# Reading a Binder Interface on a Mycobacterial DUF732 Protein

An arginine stands beside a greasy helical groove on this target, so a binder has to satisfy a positive charge while also covering oily surface. The target is a DUF732 domain-containing protein from Mycobacterium, and the binder is a minibinder of 85 residues built from five helices.

Target sequence: MTAAVLAALILAPVARADQNDVAYLQELNALGLTPATLNLTSPAAEIGLAQRICLDLGPAGGGASPNELVTNMNRSFPNLDRNHLQLLVSEAVDHYCPNVLPRPLPWADPCYGGPASVDQQGEYQCRSSQ

Starting binder sequence: SSKEKEEKLVELLKRYKPEMSEELIRKIAKALAENPKLVKELKKIAEKEIAEMKGMTIEQQGAKSGGLTKDHIKKLLKEMEEILK

Computed backbone of the complex, before any changes:
Amino acid sequence: MTAAVLAALILAPVARADQNDVAYLQELNALGLTPATLNLTSPAAEIGLAQRICLDLGPAGGGASPNELVTNMNRSFPNLDRNHLQLLVSEAVDHYCPNVLPRPLPWADPCYGGPASVDQQGEYQCRSSQ
Amino acid sequence: SSKEKEEKLVELLKRYKPEMSEELIRKIAKALAENPKLVKELKKIAEKEIAEMKGMTIEQQGAKSGGLTKDHIKKLLKEMEEILK
């Protein structure tokens, strides 16, 4: 494996045009989140943005909550409302890092931030607060 | 040992590339552990990438570089060098 191949794998968006990439880009397009809307150069850059979102929510991120991430992204995308930014984060997580968080995103949380558990069937269950 | 270095590289790459499959991460880690000189070449390529990020927001940097900011690229390469010493 050459240094150029390593650099392409580590330092560039990995746009393979597989079914997952196509689905992600189709969902963004349906939401009006095109490269032009996001001030990006290409659909590959939209995939790179999903990778950025995944990194921020994961252990190498700065510890920002999903709500803090959306607030910070609004500074970079002042023409997008909060709902569009929340949907962008949802699509990135769903397609590229669905297990990055132990819990659903706050705007998709059926327990509205209250106590929760996962049962033996993998179903998300809301619990009474103590 | 080369195997110990490989496992440390796997854990490092999982942090910086959370979307990347474990299979691909292990292939990259093995290649770096077997040929540590590749890190020097990767640093030269990364320096060019970082220079091209002048004036970009962190979102634009990540969109260009597969999720990584300038600072993440520098940290990742520094940690790779430390593991491969």
């Amino acid at each position: 494996m050459t240094a150029a191949v390593l650099a392409a794998l580590i330092l560039a968006p990995v746009a393979r045009a597989d079914q997952n990439d196509v689905a992600y880009l189709q969902e963004l397009n349906a939401l009006g989140l095109t490269p032009a809307t996001l001030n990006l150069t290409s659909p590959a850059a939209e995939i790179g943005l999903a990778q950025r979102i995944c990194l921020d929510l994961g252990p190498a991120g700065g510890g920002a909550s999903p709500n803090e991430l959306v607030t910070n992204m609004n500074r970079s995308f002042p023409n997008l409302d909060r709902n569009h930014l929340q949907l962008l984060v949802s699509e990135a997580v769903d397609h590229y890092c669905p297990n990055v968080l132990p819990r659903p995103l706050p705007w998709a949380d059926p327990c509205y931030g209250g106590p929760a558990s996962v049962d033996q069937q993998g179903e998300y269950q809301c619990r009474s607060s103590q | 040992s080369s195997k110990e270095k490989e496992e440390k590289l796997v854990e490092l790459l999982k942090r910086y590339k959370p979307e990347m499959s474990e299979e691909l991460i292990r292939k990259i880690a093995k290649a770096l552990a077997e040929n540590p000189k590749l890190v020097k070449e990767l640093k030269k390529i990364a320096e060019k990438e970082i220079a091209e990020m002048k004036g970009m927001t962190i979102e634009q940097q990540g969109a260009k570089s597969g999720g990584l900011t300038k600072d993440h690229i520098k940290k990742l390469l520094k940690e790779m060098e430390e593991i491969l010493k």

The arginine is target Arg52. In the starting design, binder His72 hydrogen-bonded to it, as did the backbone of binder Gly67. Around it, binder Leu24, Ile28, Leu32, Leu38, Leu42 and Ile45 covered a target helix running from Ala3 to Ile10. Binder Glu59 and Ala63 held a second patch, around target Leu49 and Ser76.

Every structure and every verdict on binding below was computed, not measured, and whether any of these designs really binds is unknown. Each design was compared with the reference, meaning the best design so far.

## 1. R15W and L32E

Binder Arg15, on helix 1, lightly touched target Pro59 and Ala60. Binder Leu32, on helix 2, lay against target Leu6. The substitutions made the first a large aromatic and the second an acid.

R15W with L32E, within the binding region of the binder, was predicted to strongly disfavor binding to the target. The reference was kept. The model gave no dependable placement, so no new contacts can be read. One likely factor is the charge that L32E put against oily Leu6, though the pair was never separated.

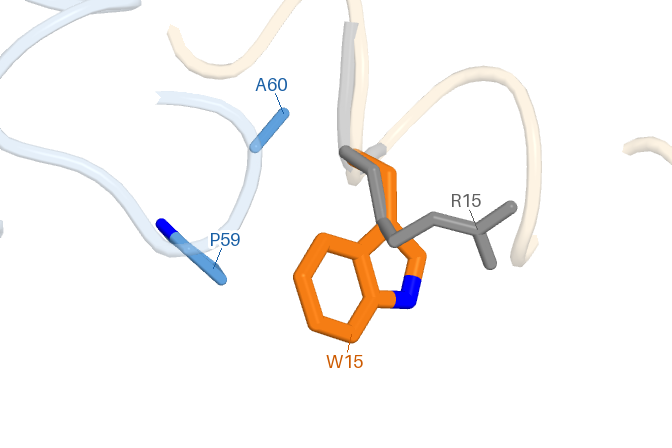
Close-up of R15W near target Pro59 and Ala60, with the old side chain gray, the new one orange and the target's residues blue. The close-ups each come from a single predicted structure, whose polar contacts are dashed; a bond that most other predictions lack is treated as absent in the text.

## 2. E41L and Q60F

Binder Glu41, on helix 3, packed against target Ala3. Binder Gln60, on helix 4, made slight contact with target Asn39. Both substitutions replaced a polar side chain with a hydrophobic one.

E41L with Q60F appeared strongly detrimental to predicted binding, and the reference did not change. The binder's position became too uncertain to assign contacts. Losing polarity beside Asn39 may have contributed, but the two effects cannot be told apart.

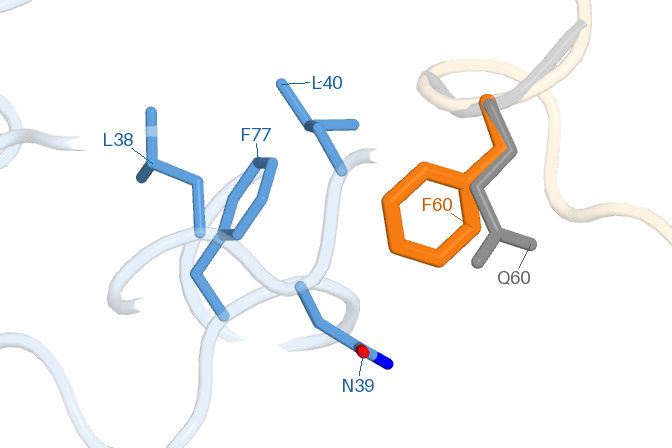
Close-up of Q60F with target Leu38, Asn39, Leu40 and Phe77.

## 3. E19G and Q60E

Binder Glu19, in the loop after helix 1, hydrogen-bonded to target Gln51 and packed on Gln51 and Tyr96. Gln60 still sat lightly by target Asn39. Here Glu19 became glycine and Gln60 became glutamate.

The predicted change in binding for E19G with Q60E was a large decrease, so neither was carried forward. No trustworthy interface remained to inspect. Glycine has no side chain with which to cover Gln51 and Tyr96, which is a plausible part of the loss.

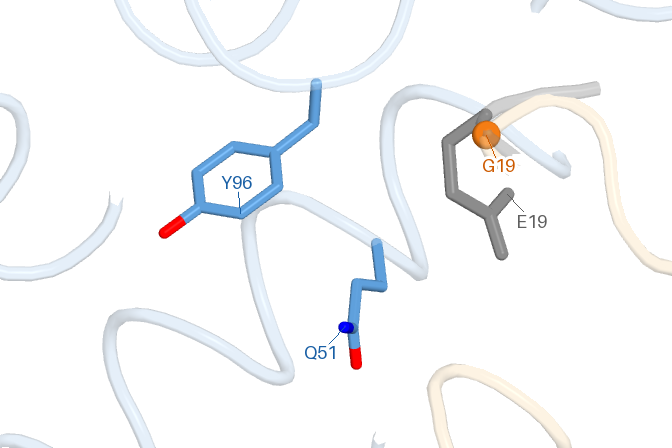
Close-up of E19G with target Gln51 and Tyr96.

## 4. Y16D and E41A

Binder Tyr16, near the end of helix 1, rested on target Ala60, while Glu41 packed on target Ala3. The substitutions gave a short acid at 16 and a small methyl group at 41.

It was Y16D with E41A whose consequences were computed next: predicted binding worsened greatly. The reference stood. The new contacts could not be resolved with any confidence. Aspartate offers a charge where an aromatic ring had covered Ala60, a likely but unisolated cause.

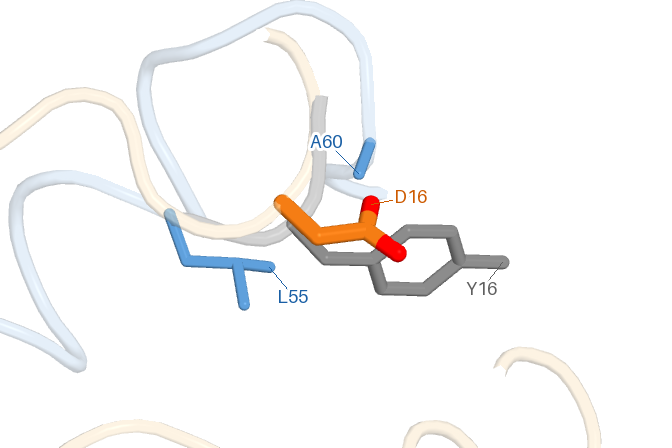
Close-up of Y16D, laid onto the earlier design's pose, with target Leu55 and Ala60.

## 5. K17Y and L32Y

The side chain of binder Lys17, in the first loop, hydrogen-bonded to the backbone of target Ile10 and packed on that residue. Leu32 covered target Leu6. Both became tyrosine.

A note on K17Y with L32Y: predicted binding went down sharply, and both were dropped. The model did not settle on a reliable arrangement. Tyrosine lacks lysine's charge and flexible chain, which may have cost the bond to Ile10; the change at 32 could matter as well.

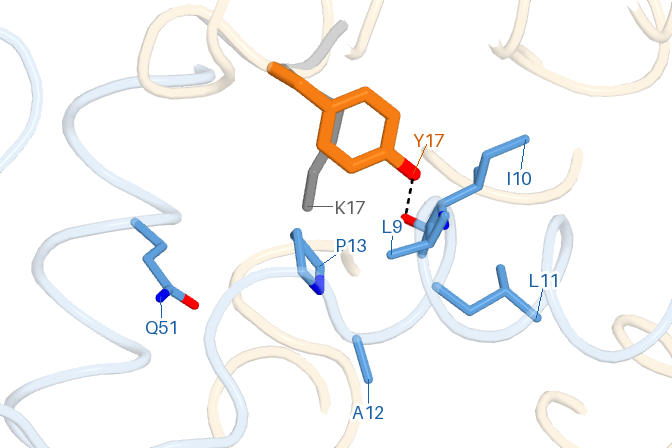
Close-up of K17Y with target Leu9, Ile10, Leu11, Ala12, Pro13 and Gln51.

## 6. E59S and H72F

Binder Glu59, on helix 4, packed on target Leu49, Ser76 and Phe77 and hydrogen-bonded to Ser76. Binder His72, on helix 5, hydrogen-bonded to target Arg52 and packed on Leu55. The substitutions were a shorter polar residue and a nonpolar ring.

E59S with H72F, within the binding region, was predicted to disfavor binding to the target by a wide margin. The reference remained in place. Contacts for the new residues were indeterminate. Phenylalanine's side chain cannot hydrogen-bond conventionally to Arg52, so that loss probably counted, alongside any effect of E59S.

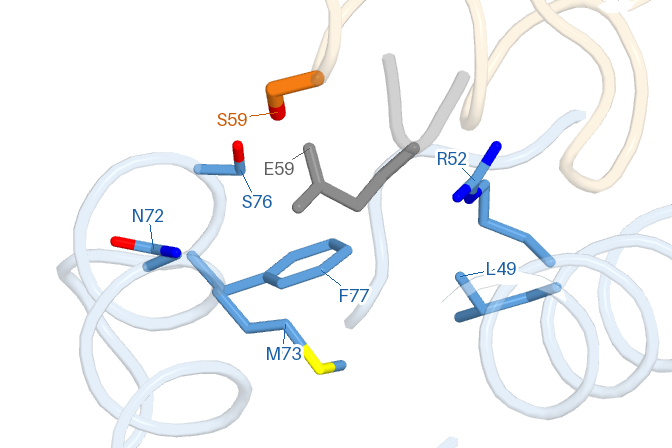
Close-up of E59S, laid onto the earlier design's pose, with target Leu49, Arg52, Asn72, Met73, Ser76 and Phe77.

## 7. A63V, S65Q and L76I

Binder Ala63, on helix 4, nestled against target Leu40, Ala45 and Leu49. Binder Ser65, in the following loop, brushed target residues Ile10 to Pro13, and Leu76, on helix 5, grazed Ile10. The first two grew larger; the third kept its size but changed shape.

A63V, S65Q and L76I together appeared severely detrimental to predicted binding. None was kept. With the pose unresolved, the contacts do not show which substitution mattered. Added bulk at 63 and 65 is a reasonable suspect.

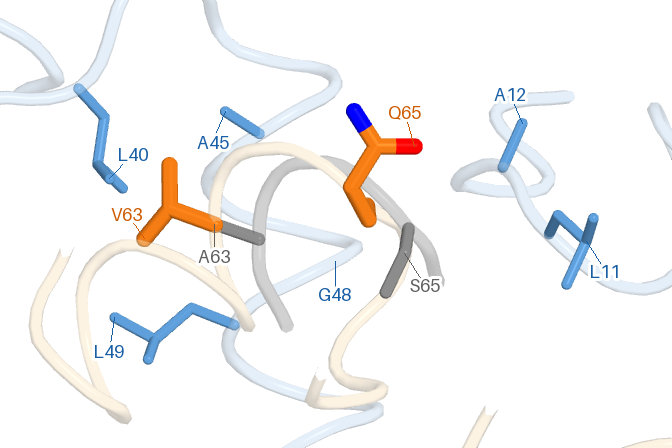
Close-up of A63V and S65Q, laid onto the earlier design's pose, with target Leu11, Ala12, Leu40, Ala45, Gly48 and Leu49.

## 8. Y16N and P18L

Tyr16 again covered target Ala60. Binder Pro18, in the first loop, packed on target Cys54 and Leu55. They became asparagine and leucine.

For Y16N with P18L, the predicted change in binding was a large decrease, leaving the reference untouched. No firm contacts emerged. Asparagine is small and polar, a poor substitute for an aromatic ring over Ala60, though replacing proline may also have disturbed the loop.

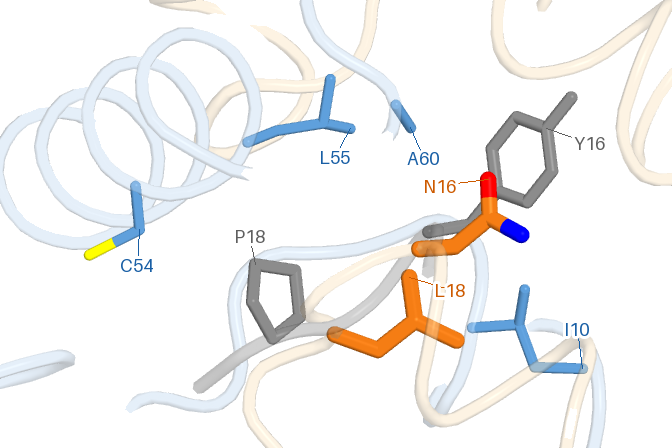
Close-up of P18L and Y16N, laid onto the earlier design's pose, with target Ile10, Cys54, Leu55 and Ala60.

## 9. K27M, L38F and S65Q

Binder Lys27, on helix 2, lightly touched target Met1. Leu38, on helix 3, packed on target Ala3 and Leu6, and Ser65 skimmed Ile10 to Pro13. The substitutions removed a charge, introduced a ring and lengthened a small side chain.

It was K27M, L38F and S65Q whose joint consequences were modelled here: predicted binding worsened by a large amount. The reference carried on unchanged. The new side chains had no reliably modelled partners. Phenylalanine may be too bulky beside Ala3 and Leu6, but three substitutions share the result.

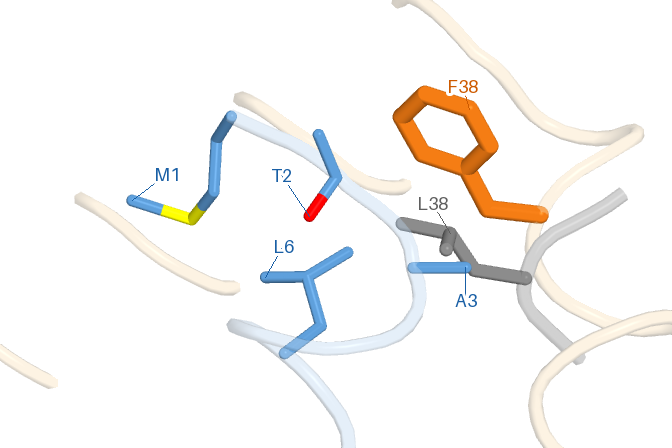
Close-up of L38F with target Met1, Thr2, Ala3 and Leu6.

## 10. Y16W, I45V and E59Q

Tyr16 lay on target Ala60, Ile45 on helix 3 packed on Ala3 and Ala7, and Glu59 packed on Leu49, Ser76 and Phe77 with a hydrogen bond to Ser76. Each substitution was fairly conservative: a larger aromatic, a shorter aliphatic and an uncharged relative of glutamate.

A note on Y16W, I45V and E59Q: predicted binding went down greatly, and the reference held its place. This time some contacts could be read. Val45 kept Ala7 but lost Ala3, while Trp16 and Gln59 held no target residue steadily. Contacts from Pro18, Glu19 and Leu68 were also lost. Valine's shorter side chain may explain the missing Ala3 contact, but not the whole decline.

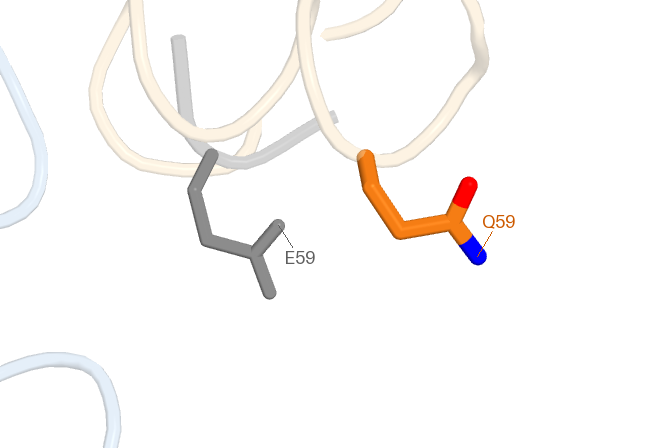
Close-up of E59Q, with the old binder laid onto the new pose and no target residue close enough to be drawn.

## 11. E19M and H72N

Glu19 hydrogen-bonded to target Gln51 and packed on Gln51 and Tyr96. His72 hydrogen-bonded to Arg52 and packed on Leu55. The substitutions put a flexible hydrophobic chain at 19 and a smaller polar one at 72.

E19M with H72N, within the binding region, was predicted to favor binding to the target, a plain improvement. Both were carried forward into a new reference. Met19 still packed on Gln51 and Tyr96 without the hydrogen bond, and Asn72 kept its bond to Arg52 but not the Leu55 packing. Binder Met20 gained Leu9 and Thr57 gained Ser76, while Pro18 lost Cys54. Methionine probably suits the packing role at 19, though the pair shares the gain.

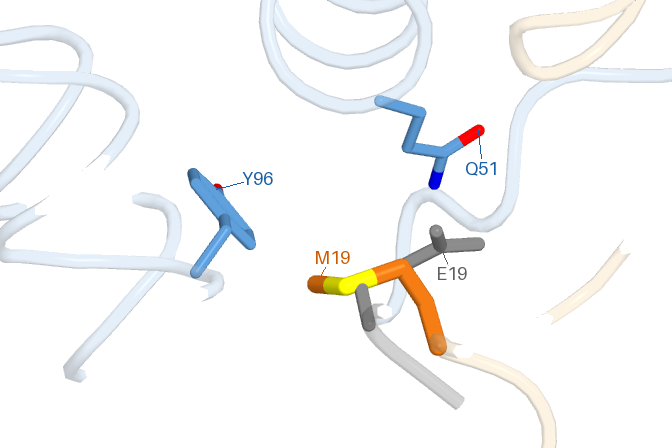
Close-up of E19M with target Gln51 and Tyr96.

## 12. P18E, T57I and A63F

In the new reference, Pro18 packed on target Leu55, Thr57 in the loop before helix 4 packed on Ser76, and Ala63 sat against Leu40, Ala45 and Leu49. They became an acid, a branched aliphatic and a large ring.

P18E, T57I and A63F together appeared strongly detrimental to predicted binding, and the reference was retained. The modelled pose was too unsure to yield contacts. A ring at 63 would need much more room than alanine's methyl group, a likely contributor among three.

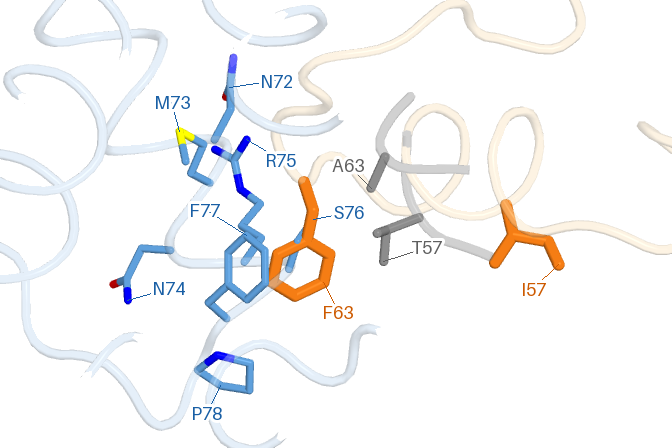
Close-up of A63F and T57I, laid onto the earlier design's pose, with target Asn72, Met73, Asn74, Arg75, Ser76, Phe77 and Pro78.

## 13. Q60I and G66K

Gln60 made its slight contact with target Asn39. Binder Gly66, in the loop before helix 5, skirted target Leu11, Ala12, Pro13 and Gln51. They became isoleucine and lysine.

The predicted change in binding for Q60I with G66K was a large decrease. The reference kept both original residues. No contacts could be assigned. Lysine brings length and charge to a spot glycine had left open, which may have hurt, but Q60I was not tested apart from it.

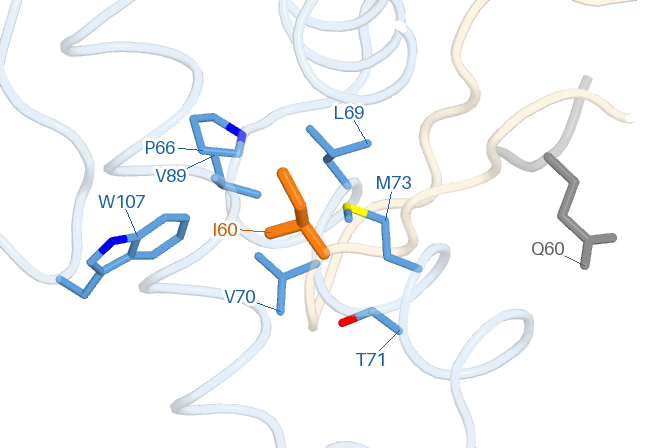
Close-up of Q60I, laid onto the earlier design's pose, with target Pro66, Leu69, Val70, Thr71, Met73, Val89 and Trp107.

## 14. I58L, G67Q and L68I

Binder Ile58, on helix 4, lightly touched target Arg52. The backbone of Gly67 hydrogen-bonded to Arg52, and neighboring Leu68 packed on Ile10. The substitutions reshaped two aliphatic side chains and gave Gly67 a long polar one.

It was I58L, G67Q and L68I whose consequences were computed: predicted binding worsened greatly, so none was adopted. The interface lost definition. Glutamine may have crowded the tight loop at 67, though the contacts cannot confirm this.

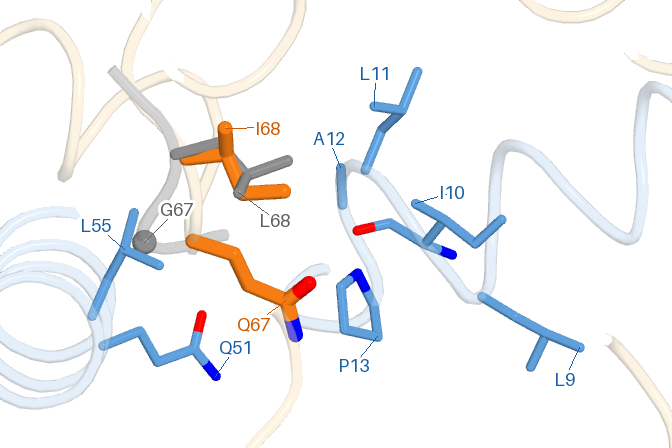
Close-up of G67Q and L68I with target Leu9, Ile10, Leu11, Ala12, Pro13, Gln51 and Leu55.

## 15. P18V, K27R and I58A

Pro18 packed on target Leu55, Lys27 lightly touched Met1, and Ile58 lightly touched Arg52. Valine replaced the proline, arginine the lysine and alanine the isoleucine.

A note on P18V, K27R and I58A: predicted binding went down by a large margin. The reference stayed put. No contact could be trusted. Valine lacks proline's rigid ring, which may matter in this loop; the contacts do not isolate that effect.

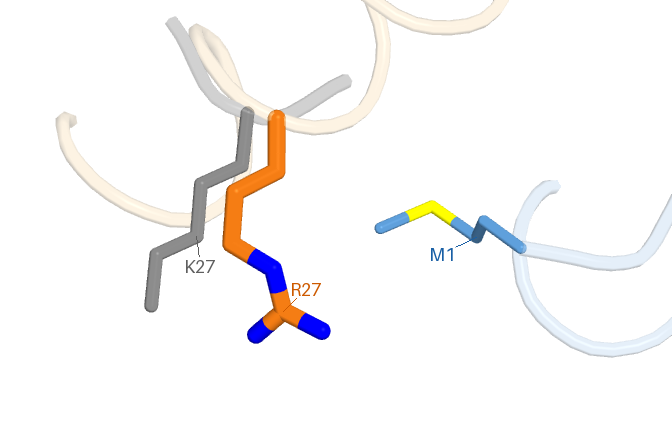
Close-up of K27R, laid onto the earlier design's pose, with target Met1.

## 16. M20L, K27E and S65A

Binder Met20, in the first loop, packed on target Leu9. Lys27 lightly touched Met1, and Ser65 brushed Ile10 to Pro13. The substitutions exchanged one hydrophobic chain for another, reversed a charge and removed a hydroxyl.

M20L, K27E and S65A, within the binding region, were together predicted to favor binding to the target, again a plain improvement. All three entered the reference. Leu20 moved its packing to Val14, while Glu27 and Ala65 kept the same light contacts. Met19 lost Tyr96 and Ile28 lost Ile10, so the contacts do not fully explain the gain. Alanine's small size probably suited position 65.

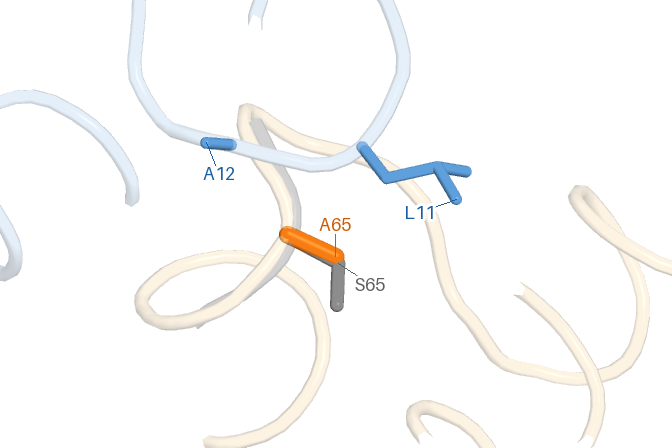
Close-up of S65A with target Leu11 and Ala12.

## 17. R15K and L24E

Arg15 now lightly touched target Leu55 and Ala60. Leu24, on helix 2, packed on Leu9. The first substitution kept a positive charge; the second replaced an oily side chain with an acid.

R15K with L24E appeared beneficial to predicted binding, a plain gain, and both were carried forward. Lys15 packed on Ala60, and Glu24 formed a salt bridge with target Arg16 in place of the Leu9 contact. Tyr16 regained Ala60, Met19 regained Tyr96 and Ile28 regained Ile10. Opposite charges at Glu24 and Arg16 offer a likely reason, though R15K shares the credit.

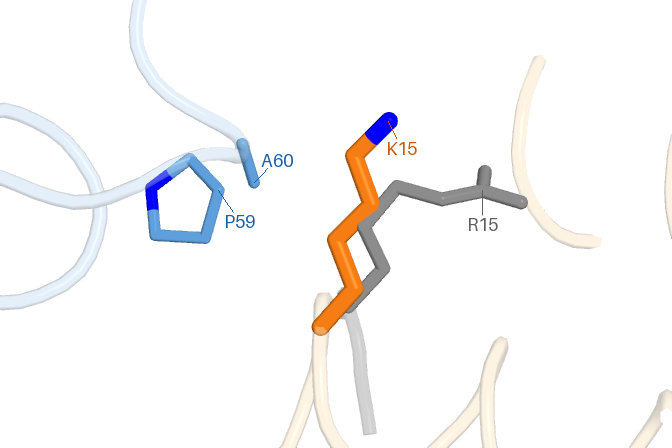
Close-up of R15K with target Pro59 and Ala60.

## 18. L42F and A46E

Binder Leu42, on helix 3, packed on target Leu6 and Ala7. Ala46, one turn further along, lightly touched Leu11. They became a bulky ring and an acid.

The predicted change in binding for L42F with A46E was a large decrease, and the reference was left as it stood. The new contacts were undefined. A charge near oily Leu11 is a plausible problem, as is the added bulk at 42.

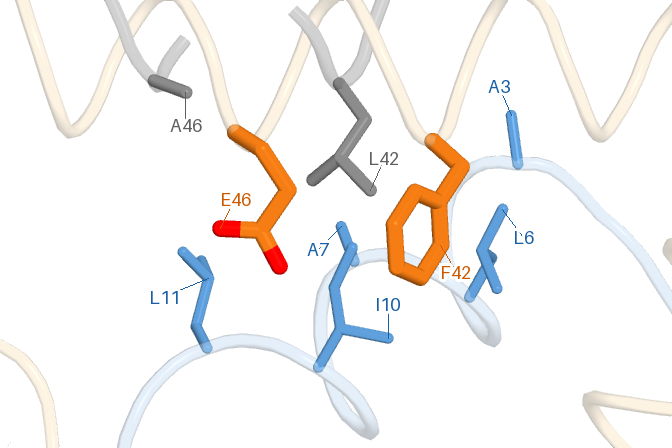
Close-up of L42F and A46E with target Ala3, Leu6, Ala7, Ile10 and Leu11.

## The best design and what this target wants

The best design was the one that gained R15K and L24E. It also carried E19M, H72N, M20L, K27E and S65A, and its predicted binding was far better than the starting design's.

Final binder sequence: SSKEKEEKLVELLKKYKPMLSEEEIREIAKALAENPKLVKELKKIAEKEIAEMKGMTIEQQGAKAGGLTKDNIKKLLKEMEEILK

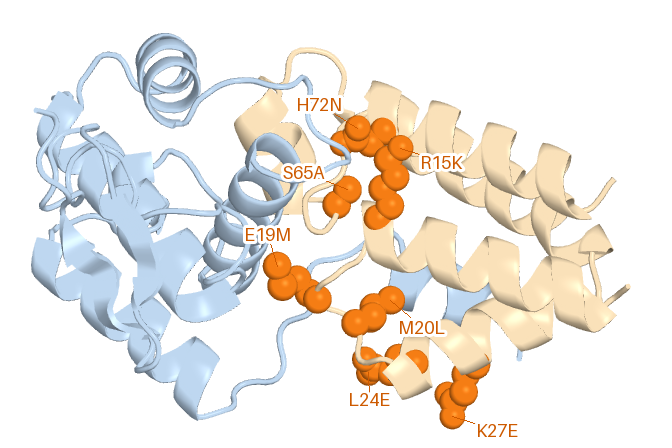
The whole final complex, with the target pale blue, the binder pale orange and the side chains that differ from the start shown as orange spheres.

The predictions favor a hydrophobic face against the target's first helix. Binder Ile28, Leu32, Leu38, Leu42 and Ile45 carry it in the final model. Acid or tyrosine at 32, and phenylalanine at 38 or 42, appeared only in designs that fared far worse, always with other substitutions. The safer choice is to keep these aliphatic side chains.

At the edge of that face, charge can help when it has a partner: Glu24 pairs with target Arg16. Lys17 should stay, since its side chain hydrogen-bonds to the backbone of Ile10 and Ala12. Position 19 favors a side chain that can pack, as methionine does on Val14, Gln51, Cys54 and Tyr96; glycine fared badly there, in company with Q60E.

Around Arg52, the predictions favor a compact hydrogen-bonding side chain at 72, such as asparagine, and glycine at 67, whose backbone also bonds to the arginine. Glu59 is worth keeping for its contacts with Leu49, Met73, Ser76 and Phe77; neither serine nor glutamine replaced it successfully in the combinations tried.

Small residues suit positions 63 and 65, where every larger replacement belonged to a far worse design. Tyr16 and Pro18 also look best left alone, although each was changed only alongside other residues. The same caution covers Glu41 and Gln60. At position 27, glutamate was accepted while methionine and arginine were not, but the light contact with Met1 does not explain why.